# A nanobody against a bacterial 16S rRNA methyltransferase

The target is a bacterial 16S rRNA (uracil(1498)-N(3))-methyltransferase, or possibly one domain of it: MDNTGKIYKAQVMEINKKEISGTVMNIIEKPDAPKYQINLCMALLKKDKFEWVLEKACELGVSEITPIITKHCVKKIDKISERWHKIVREASEQCGRTTLPKINNIVAFKEAMKKYSPGIICYANGQKSINEIELPKVINLYVGPEGDFTDEEISLASQNKIEPVNLGSNILRAETAAIAAMAILNI

The starting binder is a 125-residue nanobody: QVQLVESGGGSVQAGGSLRLSCAASGSTSSIMNMGWFRQAPGKEREGVAALITVVNFAYYADSVKGRFTVSLDNAKNTVYLQMNSLKPEDTALYYCAAHDDISSRFLRGRPGLYWGQGTQVTVSA

Predicted starting complex, target first:
Amino acid sequence: MDNTGKIYKAQVMEINKKEISGTVMNIIEKPDAPKYQINLCMALLKKDKFEWVLEKACELGVSEITPIITKHCVKKIDKISERWHKIVREASEQCGRTTLPKINNIVAFKEAMKKYSPGIICYANGQKSINEIELPKVINLYVGPEGDFTDEEISLASQNKIEPVNLGSNILRAETAAIAAMAILNI
Amino acid sequence: QVQLVESGGGSVQAGGSLRLSCAASGSTSSIMNMGWFRQAPGKEREGVAALITVVNFAYYADSVKGRFTVSLDNAKNTVYLQMNSLKPEDTALYYCAAHDDISSRFLRGRPGLYWGQGTQVTVSA
């Protein structure tokens, strides 16, 4: 997919026009710009769950995806998959994105803290809700593995301007937390 | 399949309040977004308020922020819309809607929504 942007902007206008074809005379043609540019720092997950997160990240307008290795990750690999690039390309085409999200190299949590800040880190015991914090336009969103982040990882995140937040009182599967956080930020 | 039944519509004077209910039945365990749309005469249907159900996260159209509150009773599979400080421009047919996918774009409309039949809200000056 070419990252020129112009071709996909025209496609968005056509979709908007078709979607409201019975009321074309009264439509507002501007698609909303994303509120945030998001780098999703997503812990590696079991089975096909990580691939589902990639697909949804494309649909939710994420700018970058950075796979991370955390203490509680069960799956640990050191190279991104060609299959992940295919998933991102196909999902981006199906949802009509103007640019592909970038898949960054897999990085250990401690190294991510140095390279990808500021931002937020989803943590079940975070004292602030995700909607209670002020965020810069460009943010790094950290979502943990099935076993969540350790207290040591959360302490390190706080030291690097990555603020712990909760997504409510429910216990969430990792892939659900990722999708919910991205959806909330894309509001 | 999912069926949505709205109730609580009616007539009220400006400044008044109404509470709408939407009971969901059928295959409700897959529902990830629920919320409310409205359509005034001669206007397009527009999103009003919704929840991402799994995280109980409420969000609103700008025109109703601070006046309307959406809430969910999971035990009853029922979403509510508390409408306060009503204005004549809130007059519309209010529809409950649901979707089995998580998306913040729910209120912008998308294919595959489940819809109720609507309940009328009329706000007189």
């Amino acid at each position: 997919m070419d990252n020129t942007g112009k071709i996909y902007k025209a496609q968005v206008m056509e979709i908007n026009k078709k979607e409201i074809s019975g009321t074309v005379m009264n439509i507002i043609e501007k698609p909303d710009a994303p509120k945030y540019q998001i780098n999703l720092c997503m812990a590696l997950l079991k089975k096909d769950k990580f691939e589902w997160v990639l697909e949804k990240a494309c649909e939710l307008g994420v700018s970058e995806i950075t796979p991370i290795i955390t203490k509680h990750c069960v799956k640990k690999i050191d190279k991104i998959s060609e299959r992940w690039h295919k998933i991102v390309r196909e999902a981006s085409e199906q949802c009509g994105r103007t640019t592909l999200p970038k898949i960054n190299n897999i990085v250990a949590f401690k190294e991510a803290m140095k390279k990808y800040s500021p931002g937020i880190i989803c943590y079940a015991n975070g004292q602030k809700s995700i909607n209670e914090i002020e965020l810069p336009k460009v943010i790094n969103l950290y979502v943990g593995p099935e076993g969540d982040f350790t207290d040591e990882e959360i302490s390190l995140a706080s030291q690097n301007k990555i603020e712990p937040v909760n997504l409510g009182s429910n216990i969430l599967r990792a892939e659900t937390a990722a999708i919910a956080a991205m959806a909330i930020l894309n509001i | 399949q999912v069926q949505l039944v709205e109730s609580g519509g009616g007539s009220v004077q400006a400044g008044g309040s109404l509470r709408l209910s939407c009971a969901a039945s059928g295959s409700t365990s897959s529902i990830m977004n629920m919320g409310w749309f409205r359509q005034a005469p001669g206007k397009e249907r527009e999103g009003v308020a919704a929840l991402i159900t799994v995280v109980n996260f409420a969000y609103y159209a700008d025109s109703v922020k601070g006046r309307f509150t959406v809430s969910l009773d999971n035990a009853k599979n029922t979403v509510y819309l508390q409408m306060n400080s009503l204005k004549p421009e809130d007059t519309a047919l209010y529809y409950c809607a649901a979707h089995d996918d998580i998306s913040s774009r729910f209120l912008r409309g998308r294919p595959g929504l489940y819809w109720g039949q609507g309940t009328q809200v009329t706000v007189s000056a």

The site is largely hydrophobic. Target helices supply L60, T176, I179, A180, A183 and I184, along with the more polar K56, N131 and N186. Target loops add L167, G168, L172 and I187, together with N170 and D32. The nanobody meets this surface with CDR2 and CDR3, and its residues are numbered straight along the chain rather than by an antibody scheme.

Nothing here has been assayed: the structures and all effects on binding are a model's predictions. Each variant is built on the baseline, the best design up to that point, and compared with it.

## CDR3 at the rim of the site

The binder bearing R108N/G109Y is predicted to stick to the target far worse than the starting design. Binder R108 lies against target D32 and forms a salt bridge with it, while G109 has no steady contact. The variant cannot be placed reliably, so its new contacts are unknown. Asparagine gives up arginine's charge and reach, and tyrosine restricts a backbone that glycine leaves flexible. Either could be responsible, and neither is kept.

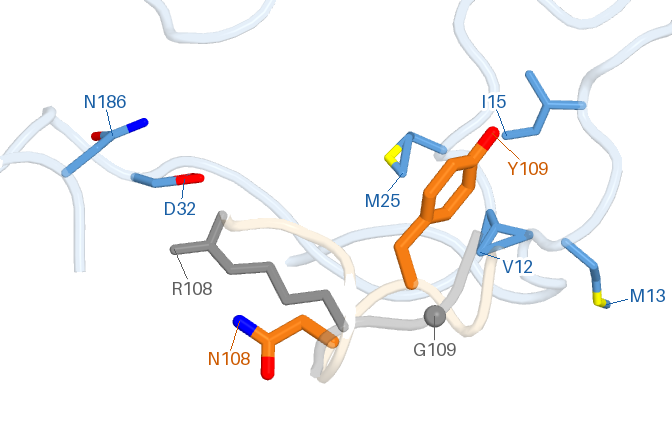
R108N/G109Y near target D32 and N186, with old side chains in gray, new ones in orange and target residues in blue. The close-ups each come from a single predicted structure, whose polar contacts are dashed; only those that persist from model to model count as bonds in the text.

With S103L in place, the binder is expected to hold the target far more loosely. Binder S103 only grazes target L60, and leucine might seem a natural partner for that hydrophobic neighbor, yet no convincing complex emerges. Perhaps the larger side chain has no room here, or disturbs the shape of CDR3. Serine stays.

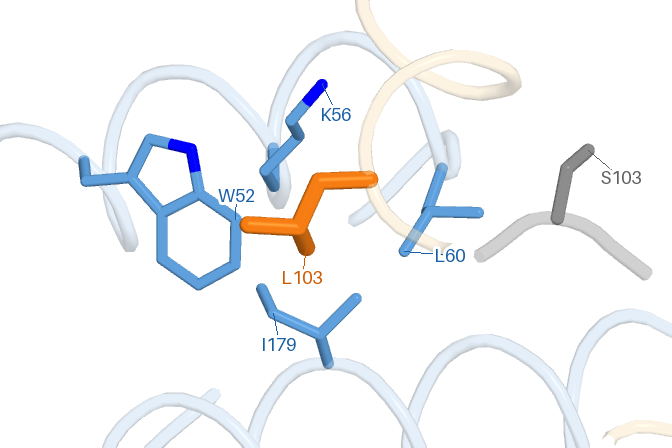
S103L laid onto the baseline pose, near target W52, K56, L60 and I179.

## The tip of CDR2

Should the binder carry V54P, its predicted affinity rises. Like valine, the proline rests against target T176, and the backbone hydrogen bond to target N170 survives. Since these contacts do not explain the gain, a reasonable inference is that proline's ring holds the loop in a shape that already suits the site. V54P enters the baseline.

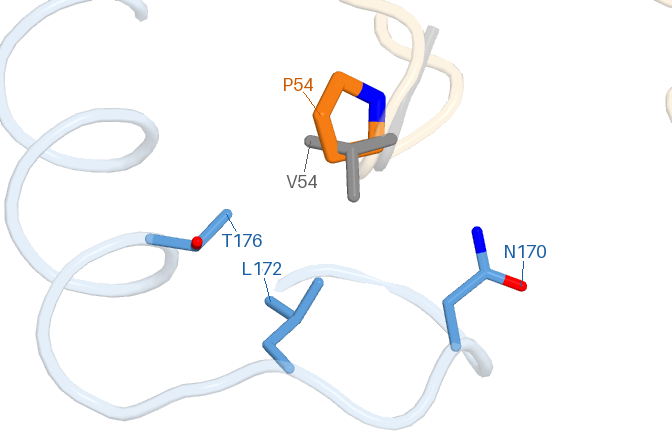
V54P beside target N170, L172 and T176.

Next door, V55M renders the binder far less sticky in the model. Binder V55 nestles among target L167, L172 and A180, a hydrophobic recess well suited to a short, branched side chain. With methionine the binder finds no dependable position. It is still hydrophobic, so its extra length and flexibility are the likelier problem. The baseline keeps valine.

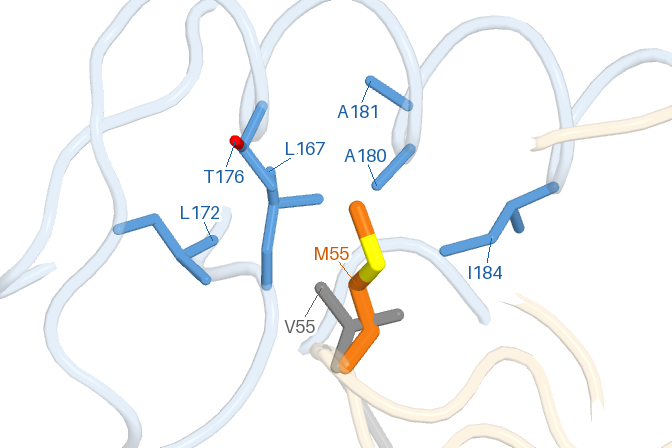
V55M laid onto the baseline pose, among target L167, L172, T176, A180 and I184.

The model says V55G/R108E greatly weakens the interface, and it offers no trustworthy pose. Glycine removes the side chain that fills the recess at target L167, L172 and A180. Glutamate replaces the salt-bridge partner of target D32 with a like charge. Both swaps look costly, but their shares cannot be separated, and both are dropped.

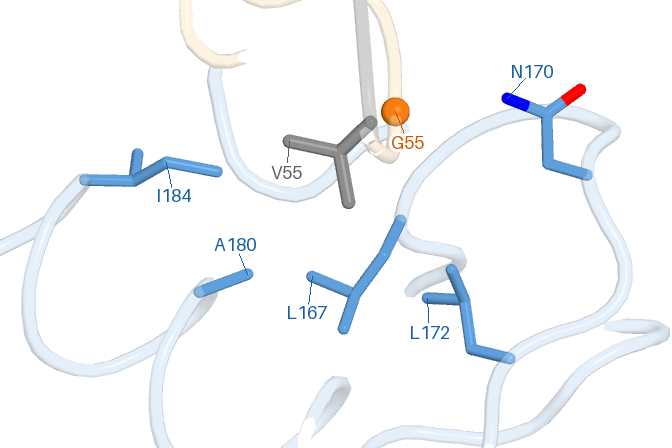
V55G laid onto the baseline pose, near target L167, L172 and A180.

## The helical face and target I187

In this model, I52L/F57L/D101S/R105P appears to leave the binder far worse at binding. In the baseline, binder I52 contacts target A183, and the F57 ring lies across target N131, I184 and I187. Binder D101 pairs with target K56, while R105 hardly reaches target D32. The variant reshapes a hydrophobic contact, loses the ring, removes a charge and constrains the CDR3 backbone all at once. It has no well-defined pose, no single swap can be blamed, and the baseline stands.

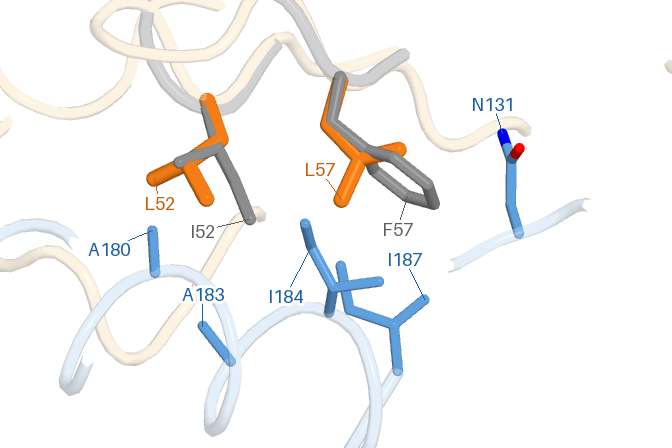
I52L and F57L laid onto the baseline pose, near target N131, A183, I184 and I187.

The binder bearing F57Y/I102Y is predicted to grip the target far less well than the baseline. Position 57 gains only a hydroxyl on the ring that meets target N131, I184 and I187. Position 102 changes more, since a compact isoleucine against target I179 and A180 becomes a large aromatic. Crowding against that helix is plausible, although the complex is too uncertain to show it. The pair is set aside.

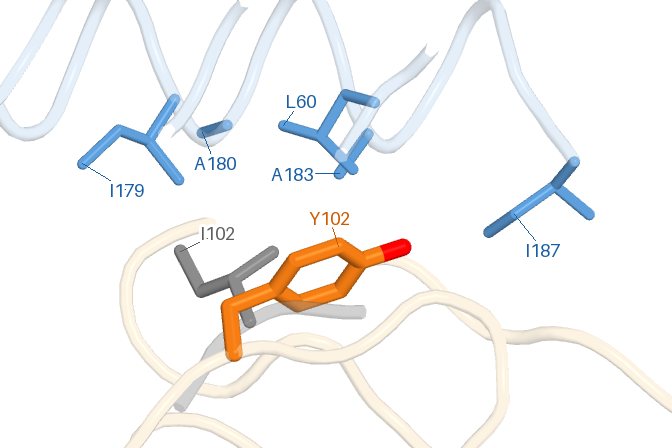
I102Y near target L60, I179, A180 and A183.

Once S104P is introduced, the binder is expected to hold the target more tightly. Binder S104 touches target N186 and hydrogen-bonds to it. Proline gives up that bond but stays against N186 and also meets target L60, A183 and I187. Elsewhere, binder I52 loses its close contact with A183. The broader nonpolar fit, perhaps helped by a stiffer CDR3, seems to outweigh these losses. S104P joins V54P in the baseline.

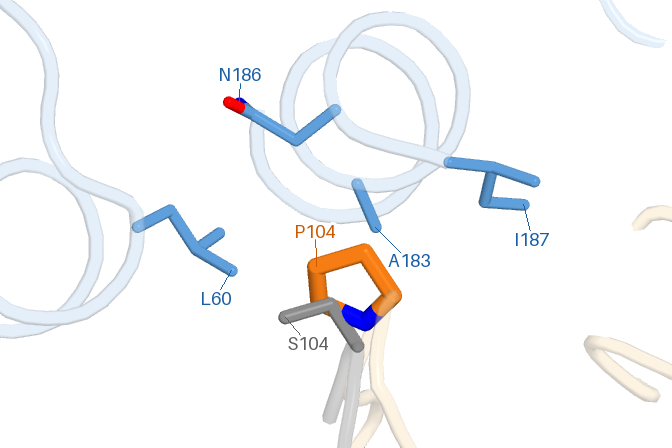
S104P among target L60, A183, N186 and I187.

Should the binder carry V55I/Y59V, its computed affinity falls, and it adopts a different pose. Binder V55 contacts target L167, L172 and A180, whereas isoleucine keeps only A180 of these and meets target W52, T176 and I179 instead. At binder position 59, tyrosine leans on target I187, and valine touches both I184 and I187. These new contacts belong to a rearranged complex that fares worse. The extra carbon at 55 may not fit the original recess, though losing the ring at 59 could also move the binder. Neither swap is retained.

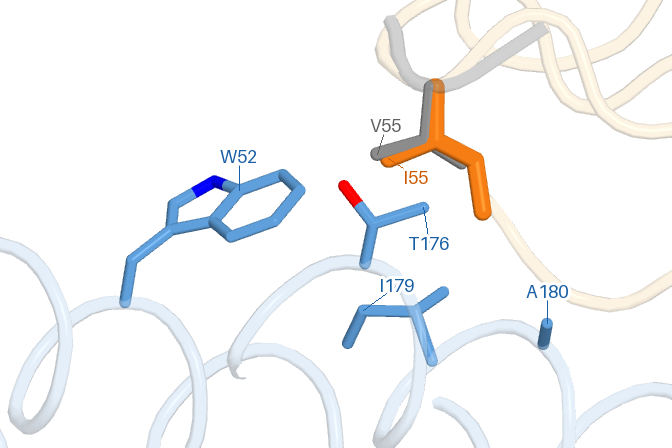
V55I with the old binder laid onto the new pose, near target W52, T176, I179 and A180.

I52V renders the binder less sticky in the prediction. By now binder I52 only skims target A183, I184 and I187. Valine makes similarly faint contact with target A180 and I187, and the pose shifts. Such light contacts explain little, but the lost carbon may help brace CDR2 or seat it on the helix. Isoleucine remains.

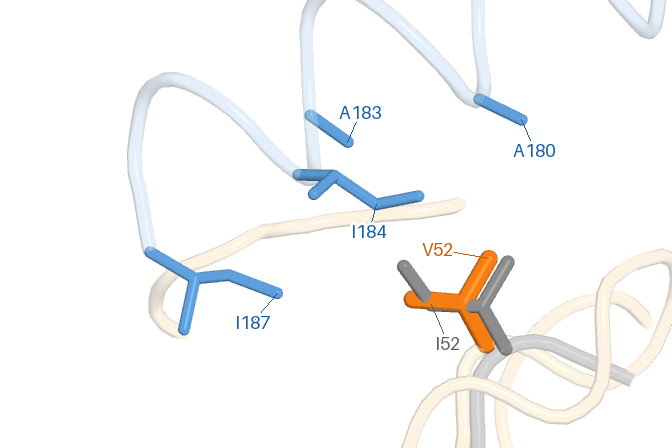
I52V near target A180, A183, I184 and I187.

## The CDR2 aromatics and the surrounding loops

The model says F57Y/D100E strengthens the interface. Tyrosine covers the same target N131, I184 and I187 as phenylalanine, and binder position 100 has no steady contact as either acid. The contacts therefore do not account for the improvement. Tyrosine is evidently acceptable at 57 here, which points to I102Y as the likelier trouble in the earlier F57Y/I102Y variant. Both F57Y and D100E are carried forward.

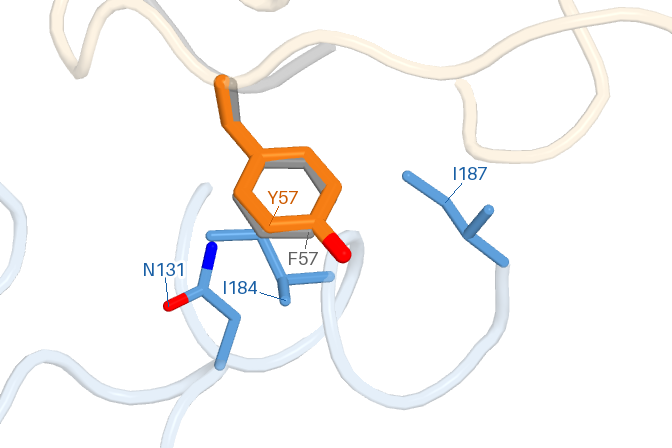
F57Y against target N131, I184 and I187.

In this model, P54M/V55L/D101E/P111H appears to make a far poorer binder, with no credible placement on the target. It removes the proline that meets target N170 and T176, and enlarges the valine tucked against target L167, L172 and A180. It also lengthens the acid paired with target K56 and replaces binder P111, which has no steady contact. Leucine's bulk would fit the pattern at 55, but this combination cannot establish the cause. The baseline is unchanged.

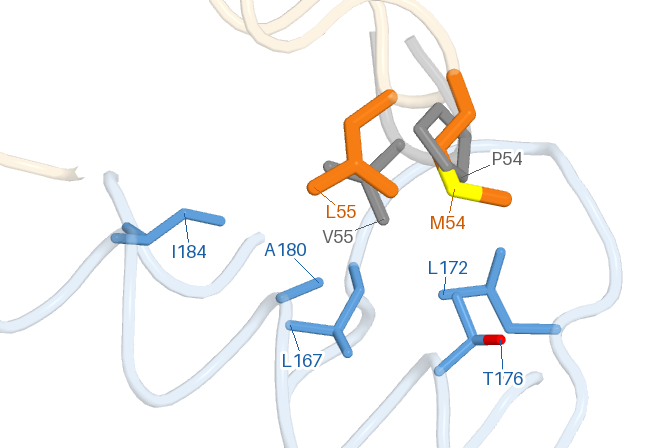
P54M and V55L near target L167, L172, T176 and A180.

The binder bearing the reversion Y57F is predicted to stick about as well as the baseline. The pose shifts, yet the ring still meets target N131, I184 and I187. The hydroxyl thus seems to add little. That hints that D100E contributed to the earlier gain, though not through any steady target contact. Tyrosine stays in the baseline.

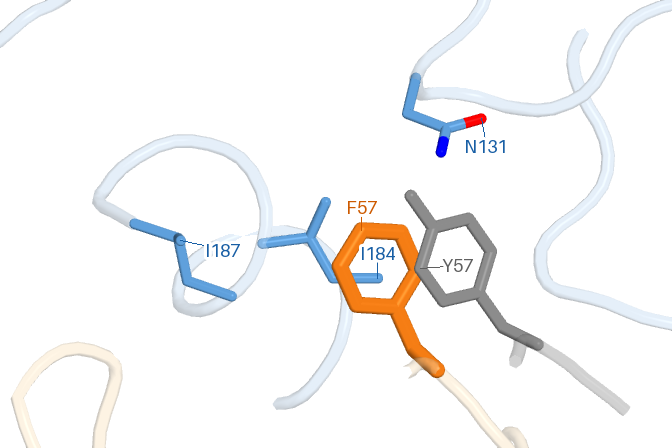
Y57F against target N131, I184 and I187.

With N33T/S103T/R110G/P111R installed, the binder is expected to bind more tightly. Position 33 is in CDR1 and the others are in CDR3, and none makes a steady target contact before or after. The effect may be indirect, perhaps through loop shape, and cannot be assigned to one swap. Threonine is at least tolerated at 103 in this setting, consistent with a preference for something smaller or more polar than leucine. All four swaps enter the baseline.

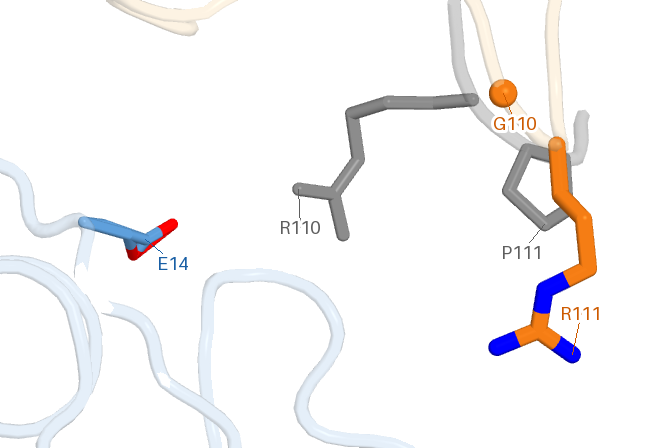
R110G and P111R, shown with target E14.

Should the binder carry Y59L, its predicted affinity falls steeply. Binder Y59 rests on target I187, and with leucine the model cannot settle on a complex. Hydrophobicity alone seems insufficient, and the tyrosine's flat ring, reach or hydroxyl may be needed. This agrees with the setback in the variant containing Y59V. Tyrosine is kept.

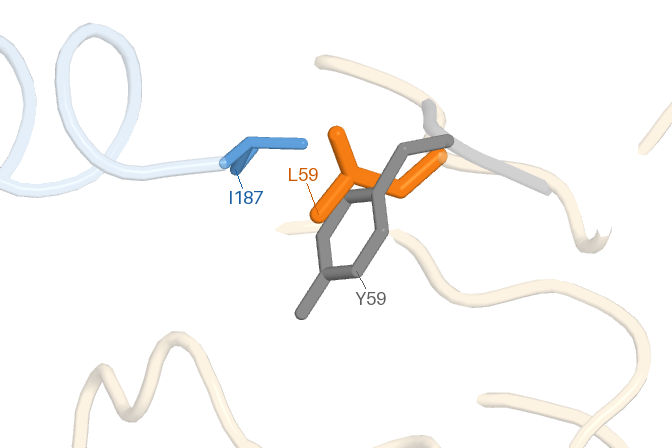
Y59L laid onto the baseline pose, beside target I187.

Y57P/Y59F/I102T/R105W renders the binder far less sticky in the model and leaves its position unresolved. Proline removes the aromatic over target N131, I184 and I187, and phenylalanine strips the hydroxyl from the ring beside I187. Threonine brings polarity to the contact with target I179 and A180, while bulky tryptophan replaces an arginine that just brushes target N186. With so much altered, the variant cannot tell us whether Y59F alone would be tolerated. None of these swaps is kept.

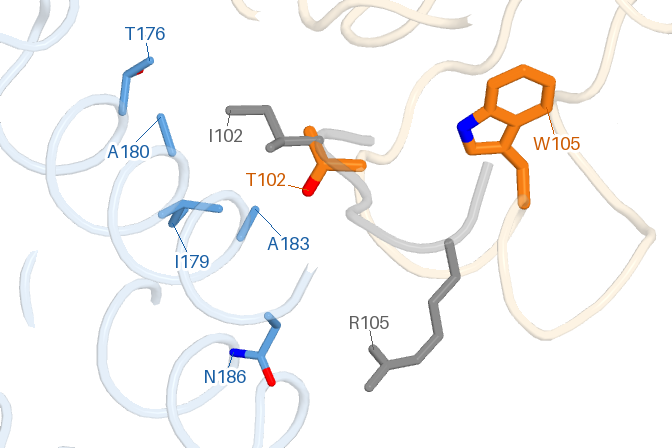
I102T and R105W laid onto the baseline pose, near target I179, A180, A183 and N186.

The model says Y57T greatly weakens the interface. Binder Y57 spans target N131, I184 and I187, whereas the threonine variant yields no reliable complex. Threonine offers a hydroxyl but little surface. Since phenylalanine serves about as well as tyrosine, the aromatic ring is probably what this patch needs. The baseline keeps Y57.

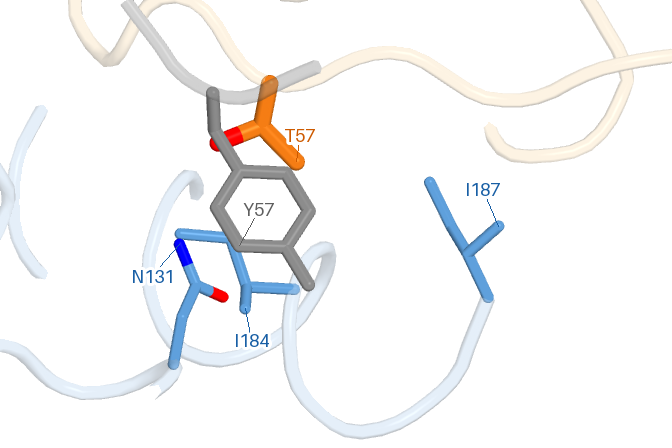
Y57T near target N131, I184 and I187.

## The whole interface

The best design carries N33T/V54P/F57Y/D100E/S103T/S104P/R110G/P111R. It is predicted to bind far better than the starting nanobody, and its interface is modelled with confidence.

Its sequence is: QVQLVESGGGSVQAGGSLRLSCAASGSTSSIMTMGWFRQAPGKEREGVAALITPVNYAYYADSVKGRFTVSLDNAKNTVYLQMNSLKPEDTALYYCAAHEDITPRFLRGGRGLYWGQGTQVTVSA

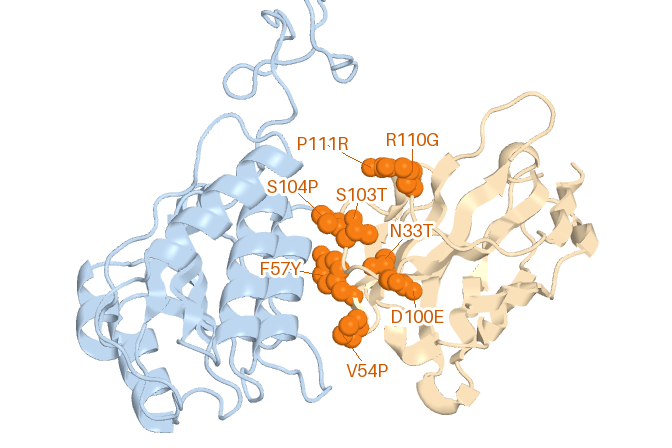
The final complex, with the target in pale blue, the binder in pale orange and side chains that differ from the start as orange spheres.

The predictions favor a closely fitted hydrophobic center. In CDR2, that means proline at 54 against target T176, with its backbone bonded to target N170, and valine at 55 among target L167, L172 and A180. Position 57 wants an aromatic ring, tyrosine or phenylalanine, over target N131, I184 and I187, and tyrosine is favored at 59 beside I187. Isoleucine is preferred to valine at 52 despite its light contact.

In CDR3, the favored design has proline at 104 against target L60, A183, N186 and I187, and isoleucine at 102 on target I179 and A180. It also retains the salt bridges from binder D101 to target K56 and from binder R108 to target D32. Positions 101, 102 and 108 were changed only alongside others, so the case for conserving them is less direct.

The predictions argue against resizing V55, replacing the rings at 57 or 59 with aliphatic or small polar side chains, and putting leucine at 103. Added hydrophobic bulk is no dependable gain on this surface. The model favors keeping the central fit, using proline where the loop accepts it, and exploring loop positions that have no steady contact with the target.